Mutating a nanobody against arsenate reductase

The target is an arsenate reductase from a Porticoccaceae bacterium; the sequence shown may be one domain of the protein.

Target sequence: MDYIYGIKTCDKVKKAVSWLQNNGVEYQYVDLRSKTFDNSKVDDWLRQVGSEQLLNKKSRTWRNLDESITSNIQDSHILSLLVEYPTLIKRPILESSDKLIIDFDEEKYLTFYTKKR

Starting nanobody: QVQLVESGGGLVQAGGTLKLSCAASGSTSSIFFMAWYRQAPGKQRELVASIFSDGYTTYADSVKGRFTISKDNAENTLYLRMNSLKPEDTAVYYCKAITIIDDDSDPYWGQGTQVTVSS

The two are predicted to dock like this:
């Protein structure tokens, strides 16, 4: 069972879900804002891929912050922010076994599922 | 939408104390970040202190140990307690808030309050 994490109104999440459906992939959608979402996942992801890959630094939210703040934020505070404000997480996140694919990239998805066969 | 109103500025002798307030109204539950900035004549506006919704604070090096930022969540009011004031602290002090609603984020600014520190 593969999992796709995101927020349904996001265009890239919609594209990723459509790709999975069109390619016959069995998946479960998990909304990052859901009360049933296990926030310990965010900690696991941060440890696995780091803040550079996980944090949506192109977001309007992040760009509204001064560089003096963003350049010196400690890792523990980044985790707190991502848990409280899931829209700061890059999305979609595809989780298959122990592999994560951050952001939607059709070629990466195709390569991954071709090898998985 | 958020409105911010600063108060508490004034004229004070060097070594003195002031407490600034910034009352927030409107969609205050969406505020994730608030801060005090200041702008002295002829200078760029600079960050003084900030506080995130989880209580994490930051301070500019020039004010560490002298200024304390805090927030009263029940009153939606941001404070800046300024001790050991120096003439170089003279500036207009501005309150900033940043909101998050889903993917949207907007900054809001108050109109400012003048702080003048005489030697």
């Amino acid at each position: 069972m593969d999992y796709i994490y995101g927020i349904k109104t996001c265009d890239k999440v919609k594209k990723a879900v459509s790709w999975l459906q069109n390619n016959g992939v069995e998946y479960q959608y998990v909304d990052l804002r859901s009360k049933t979402f296990d926030n310990s996942k965010v900690d696991d992801w941060l440890r696995q891929v780091g803040s550079e890959q996980l944090l949506n630094k192109k977001s309007r939210t992040w760009r509204n912050l001064d560089e003096s703040i963003t350049s010196n934020i400690q890792d523990s505070h980044i985790l707190s922010l991502l848990v409280e404000y899931p829209t700061l997480i890059k999305r979609p996140i595809l989780e298959s076994s122990d592999k994560l694919i951050i952001d939607f990239d059709e070629e990466k998805y195709l390569t991954f599922y071709t090898k998985k066969r | 939408q958020v409105q911010l109103v600063e108060s508490g500025g004034g004229l004070v002798q060097a070594g003195g104390t002031l407490k600034l307030s910034c009352a927030a109204s409107g969609s205050t539950s969406s505020i994730f970040f608030m801060a005090w900035y200041r702008q002295a004549p002829g200078k760029q506006r600079e960050l003084v202190a900030s506080i995130f919704s989880d209580g994490y604070t930051t301070y500019a090096d020039s004010v560490k140990g002298r200024f304390t930022i805090s927030k009263d969540n029940a009153e939606n009011t941001l404070y800046l307690r300024m001790n050991s004031l120096k003439p170089e602290d003279t500036a207009v002090y501005y309150c900033k808030a940043i909101t998050i609603i889903d993917d949207d984020s907007d900054p809001y600014w108050g109109q400012g309050t003048q702080v003048t520190v005489s030697s």

The site is largely helical. It combines the nonpolar surfaces of target L65, I69, L81 and Y85 with polar residues such as T61, N64, H77 and E84, and the arginines R33, R60 and R91. Residues are numbered sequentially along each chain, with no antibody numbering scheme. All structures and binding effects described here are computed, and none is measured. Each mutant is made from the working design, the best nanobody up to that point.

1. I100D puts an acid in CDR3 where the isoleucine rests against target T61 and Y85. The mutant is predicted to bind worse than the start and is dropped. D100 retains only the Y85 contact, and binder D102 and D103 lose their salt bridges to target R33 and R91. Another negative charge may unsettle this already acidic loop.

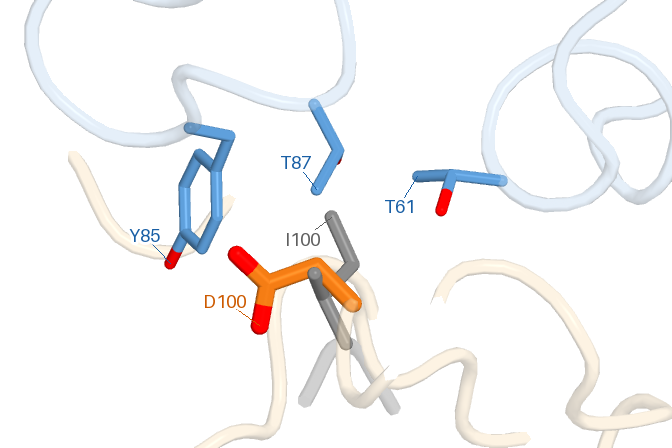
I100D beside target T61, Y85 and T87, with the old side chain in gray, the new one in orange and target residues in blue. These views use one predicted model apiece and draw its polar contacts as dashes; the text counts only contacts that most of the models share.

2. T58I/P107V changes a CDR2 threonine that grazes target I69 and a CDR3 proline lying against target N64. The pair is computed to be favorable and enters the working design. I58 meets target I69, N72 and I73, while V107 stays on N64. Nearby, binder F52 reaches target I73 and binder Y56 hydrogen-bonds to the backbone of target Q74. Fuller nonpolar contact is a plausible reason, although removing the proline may also matter.

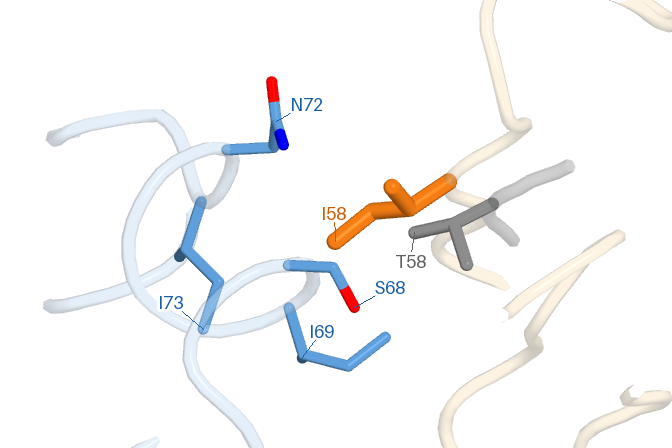
T58I with target S68, I69, N72 and I73.

3. F52I/D106E replaces a CDR2 ring set among target L65, I69, I73, H77 and L81, and lengthens a CDR3 acid that only brushes target R60 and N64. Predicted binding is far worse, so neither mutation is kept. I52 touches only I73, while E106 forms a salt bridge with R60. The ion pair probably cannot make up for the space the ring leaves empty.

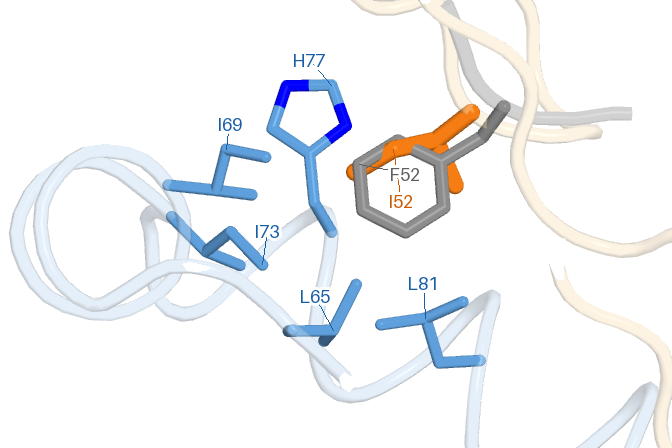
F52I among target L65, I69, I73, H77 and L81.

4. F32L/S105D alters a CDR1 ring touching target T61, L65 and Y85, and a CDR3 serine that lies against target R60 and T61 and hydrogen-bonds to R60 and N64. This mutant is predicted to bind far worse and is set aside. L32 reaches only Y85. D105 bonds to the T61 backbone but gives up the serine's hydrogen bonds. Either loss could account for the result.

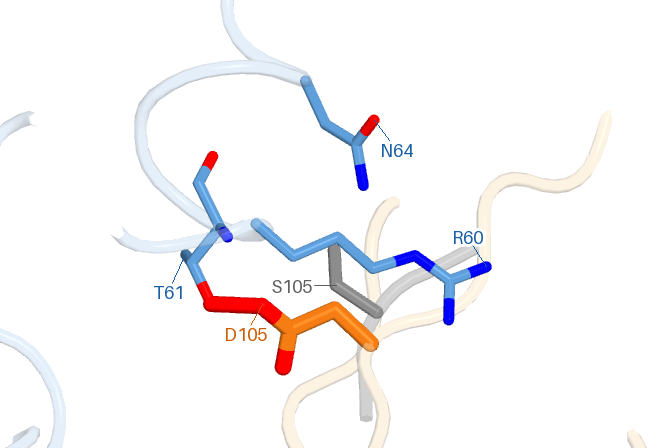
S105D with target R60, T61 and N64.

5. I100D returns, now on top of T58I/P107V, with the isoleucine again touching target T61 and Y85. Here the mutation is computed to be favorable and is carried forward. D100 holds both contacts and adds a hydrogen bond to T61. Binder F32 gains target L81, and binder D54 bonds to target S80 and no longer sits close to the like charge of E84, although binder K96 and D102 lose hydrogen bonds. No salt bridge is lost this time. The earlier mutations may let CDR3 sit in a way that accommodates the acid.

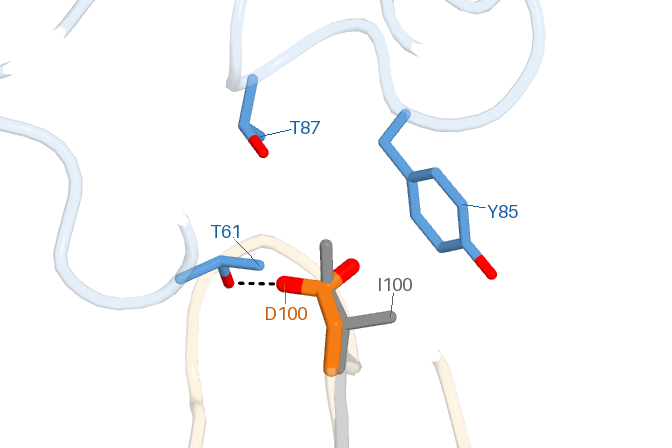
I100D with target T61, Y85 and T87.

6. I98V/D102E shortens a CDR3 side chain touching target N64 and L65 and lengthens the acid paired with target R33. The mutant is predicted to bind worse, and the working design stands. E102 preserves the salt bridge, but V98 no longer reaches L65. That missing nonpolar contact is the likelier cause, though the two mutations are not tested separately.

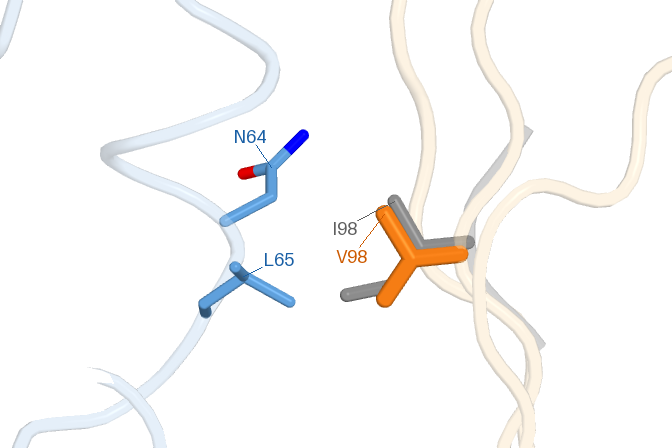
I98V beside target N64 and L65.

7. F33L/I58S shrinks a CDR1 ring lying on target L65 and I69, and the CDR2 isoleucine on target I69 and N72. Predicted binding is about the same, and the pair is not adopted. L33 keeps I69, which binder S50 now also touches, while S58 makes no lasting contact. The contacts do not explain the even result; the mutations may offset each other.

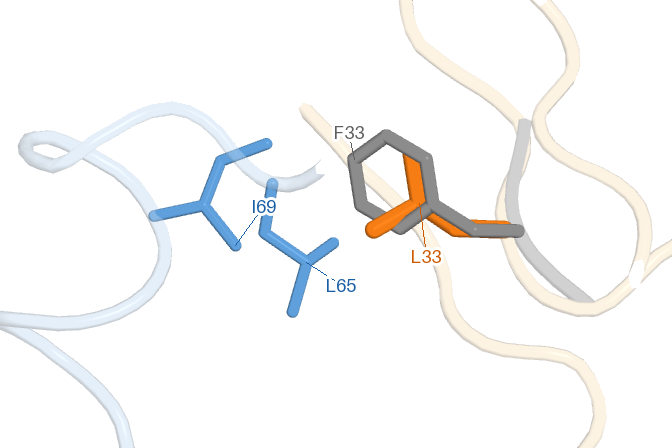
F33L beside target L65 and I69.

8. F33L/D54Y repeats the replacement of the ring on target L65 and I69, this time with a change to the CDR2 aspartate that hydrogen-bonds to target H77 and S80. The mutant is predicted to bind better and becomes the working design. L33 again keeps only I69. Y54 spreads across target S80, L81, E84 and Y85, and its backbone bonds to Y85. Binder F32 also gains a backbone bond to Y85 and contact with target L88. A broad, neutral ring probably suits the surface beside E84 better than an acid does, though F33L may share the credit.

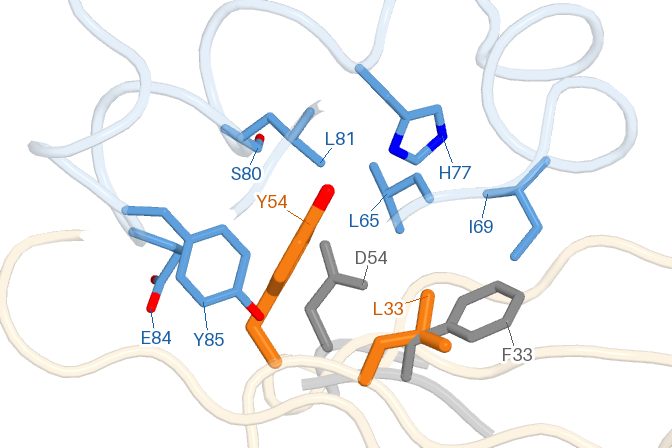
D54Y and F33L with target L65, I69, H77, S80, L81, E84 and Y85.

9. Y54N/D103Y removes that tyrosine from target S80, L81, E84 and Y85, along with a CDR3 aspartate that touches target S59 and T87 and hydrogen-bonds to R60 and T61. The combination is computed to be strongly unfavorable and is discarded. N54 only bonds to S80, and Y103 lies against target C10 and R91 instead, with a hydrogen bond to R91. These new contacts seem a poor exchange for the ring's coverage and the aspartate's polar network.

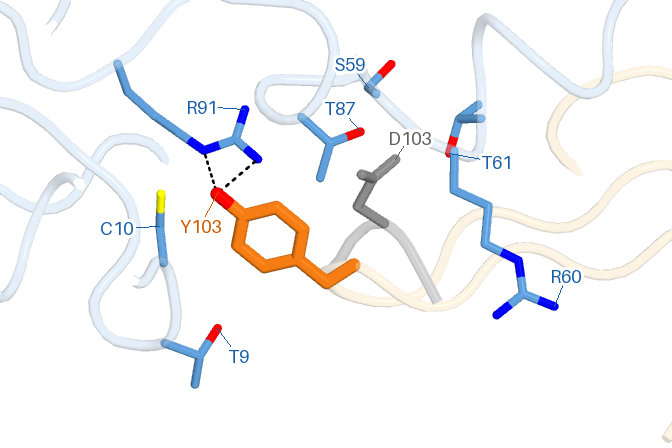
D103Y with target C10, S59, R60, T61, T87 and R91.

10. F52W/Y54N enlarges the CDR2 ring on target L65, I69, L81 and Y85 and again replaces the tyrosine on target S80, L81, E84 and Y85. The mutant is predicted to bind far worse and is not kept. W52 trades I69 for I73, and N54 retains just E84 and the backbone bond to Y85. Both mutants carrying Y54N fare badly, which suggests that the tyrosine matters and leaves the effect of tryptophan uncertain.

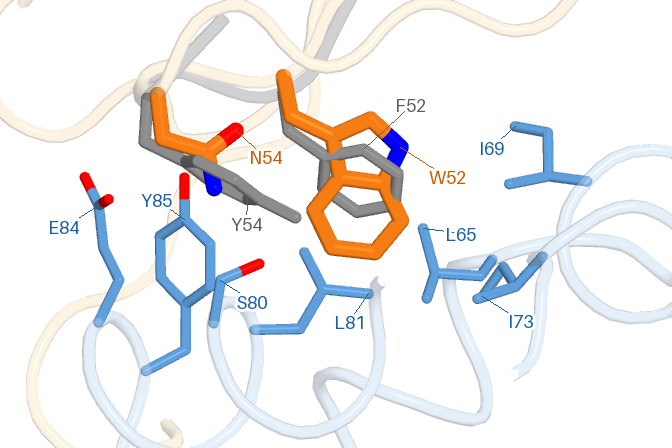
F52W and Y54N with target L65, I69, I73, S80, L81, E84 and Y85.

11. F32W enlarges the CDR1 ring that contacts target T61, L65, Y85 and L88. The mutation is computed to be unfavorable, so phenylalanine stays. W32 holds most of these contacts but loses L88, and binder Y54 loses its backbone bond to Y85. The larger ring may fit less well and disturb neighboring CDR2.

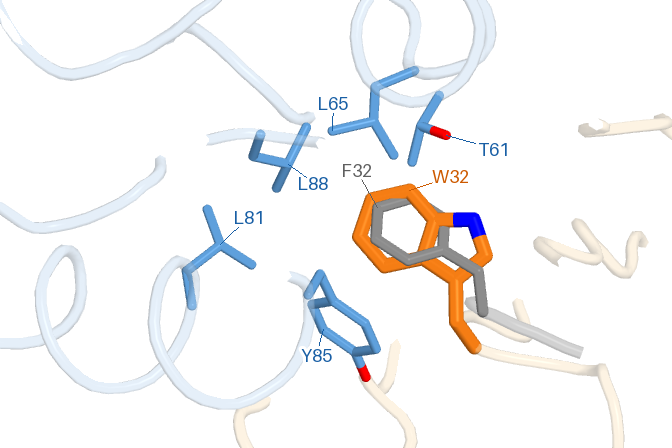
F32W among target T61, L65, L81, Y85 and L88.

12. L33K introduces a positive charge where the CDR1 leucine touches target I69. Binding is predicted to be far worse, and leucine remains. The mutant cannot be placed reliably on the target, so its contacts are unknown. Phenylalanine and leucine are both tolerated here, which points to the cost of burying a charge against nonpolar surface.

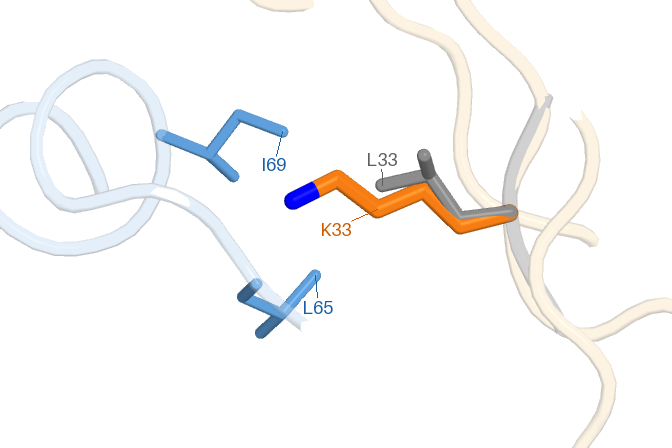
L33K, overlaid on the working design's pose, beside target L65 and I69.

13. F52L/Y56W changes two CDR2 rings: F52 lies on target L65, I69, L81 and Y85, while Y56 touches target I73 and H77 and bonds to the Q74 backbone. The mutant is predicted to bind far worse and is dropped. L52 merely skims L81, and W56 keeps only H77. Framework Y37 and L47 also lose contact with target D66 and I69, respectively. Like isoleucine, leucine appears unable to fill the space at binder position 52, though W56 may add to the loss.

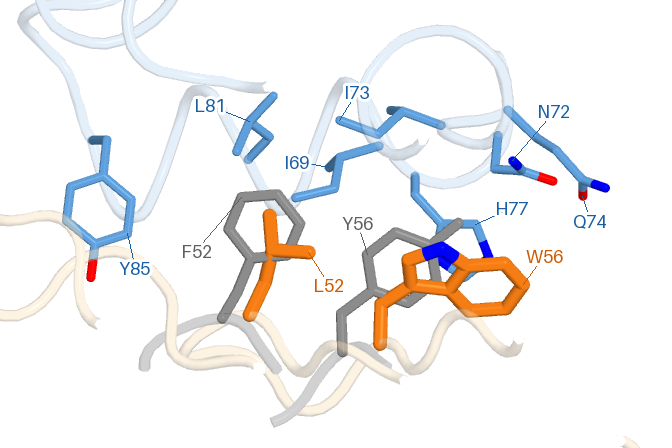
Y56W and F52L with target I69, I73, Q74, H77, L81 and Y85.

14. F32Y/S105N adds a hydroxyl to the ring on target T61, L65, Y85 and L88, and replaces the serine that touches target R60 and T61 and bonds to N64. The pair is computed to be roughly neutral, leaving the working design unchanged. Both new side chains hydrogen-bond to the T61 backbone, while their contacts with L65, L88 and N64 disappear. The polar gains may balance those losses.

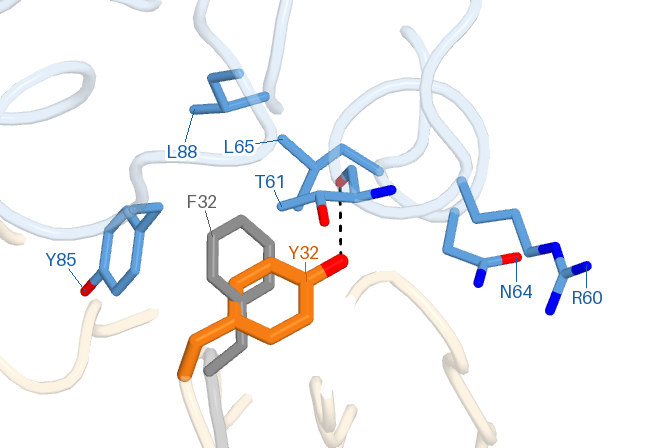
F32Y with target R60, T61, N64, L65, Y85 and L88.

15. Y56W/I58E replaces the tyrosine at target I73, Q74 and H77 and the isoleucine on target I69, N72 and I73. Predicted binding is far worse, and neither is retained. W56 contacts and bonds to H77 alone, and E58 touches only N72. Binder F32, F52 and S53 also lose interactions with target Y85. A bulkier ring and a charge probably fit poorly around the target's isoleucines, shifting the wider interface.

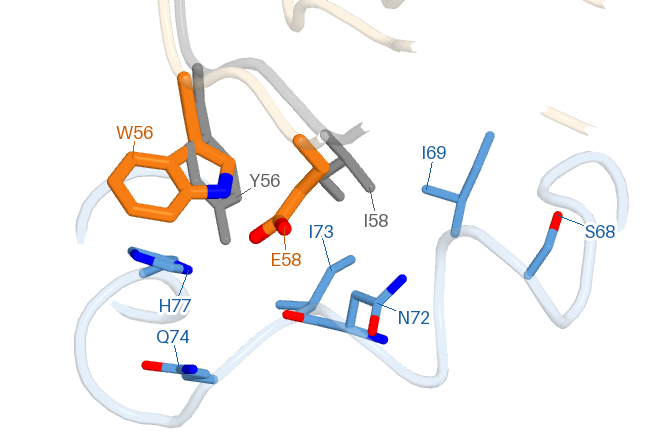
Y56W and I58E with target I69, N72, I73, Q74 and H77.

16. I58G/S105Y removes the side chain covering target I69, N72 and I73 and puts a ring in place of the serine at target R60, T61 and N64. The changes are computed to be strongly unfavorable and are set aside. G58 has no persistent contact, and Y105 keeps R60 and N64 but loses T61. Binder S53 and Y54 lose their backbone bonds to target Y85. Since an earlier mutant tolerates serine at position 58, glycine's flexibility or the bulk at 105 may matter more than the lost isoleucine contacts.

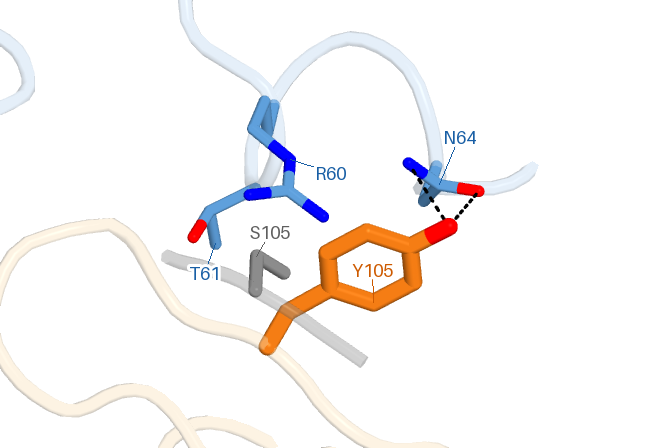
S105Y with target R60, T61 and N64.

17. S53I/D102S changes a CDR2 serine hydrogen-bonded to target Y85 and the CDR3 aspartate salt-bridged to target R33. This mutant is predicted to bind far worse and is discarded. I53 rests on Y85 and keeps the backbone bond but loses the side-chain one. S102 offers R33 a hydrogen bond without a complementary charge. Either weakened polar interaction could be responsible.

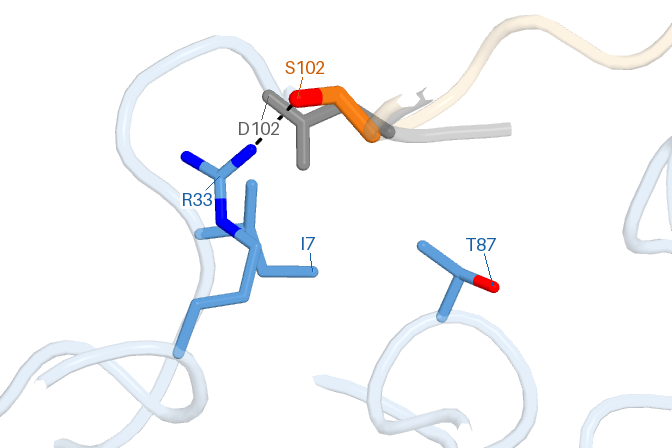
D102S with target I7, R33 and T87.

18. Y56I/D100V replaces the tyrosine at target I73, Q74 and H77 and the aspartate that now hydrogen-bonds to target T61 and T87. The pair is computed to be unfavorable and is not kept. I56 touches only H77, and V100 lies on target T61 and Y85 without hydrogen bonds. Binder F32 also loses target L88 and its backbone bond to Y85. Removing the polar groups at the mutated positions is a likely cause.

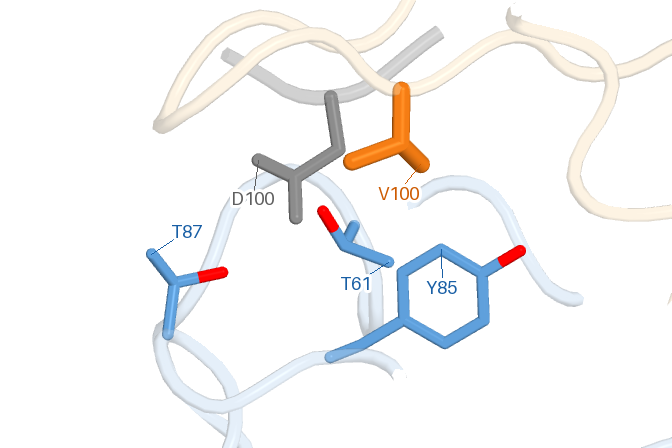
D100V with target T61, Y85 and T87.

The best design overall is mutant 8, which carries F33L/D54Y/T58I/I100D/P107V. It is predicted to bind far better than the start, and its interface is modelled with confidence.

Final nanobody: QVQLVESGGGLVQAGGTLKLSCAASGSTSSIFLMAWYRQAPGKQRELVASIFSYGYTIYADSVKGRFTISKDNAENTLYLRMNSLKPEDTAVYYCKAITDIDDDSDVYWGQGTQVTVSS

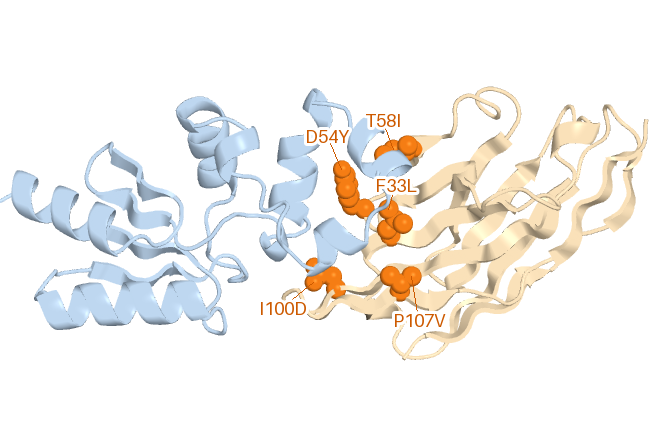
The final complex, with the target in pale blue, the binder in pale orange and side chains that differ from the start as orange spheres.

Against this target, the predictions favor an aromatic core of binder F32, F52 and Y54 over target L65, I69, L81, Y85 and L88. Binder Y56 extends it to target I73 and H77, with a hydrogen bond to the Q74 backbone. Nonpolar residues at binder positions 33 and 58 suit target I69, although serine at 58 is tolerated alongside F33L. Binder I98 has the reach to touch target L65.

Around this core, the predictions favor small polar side chains: binder S53 for target Y85, and binder S105 for target N64. Aspartates serve in CDR3, with binder D102 pairing with target R33 and binder D100 and D103 bonding around target T61. D100 helps only once T58I/P107V is present, so it needs judging in its own background.

The clearest things to avoid are lysine at binder position 33 and tryptophan at 32, each tested alone. Paired mutations also argue, less directly, against aliphatic residues at 52, asparagine at 54, replacing the tyrosine at 56, and glutamate or glycine at 58.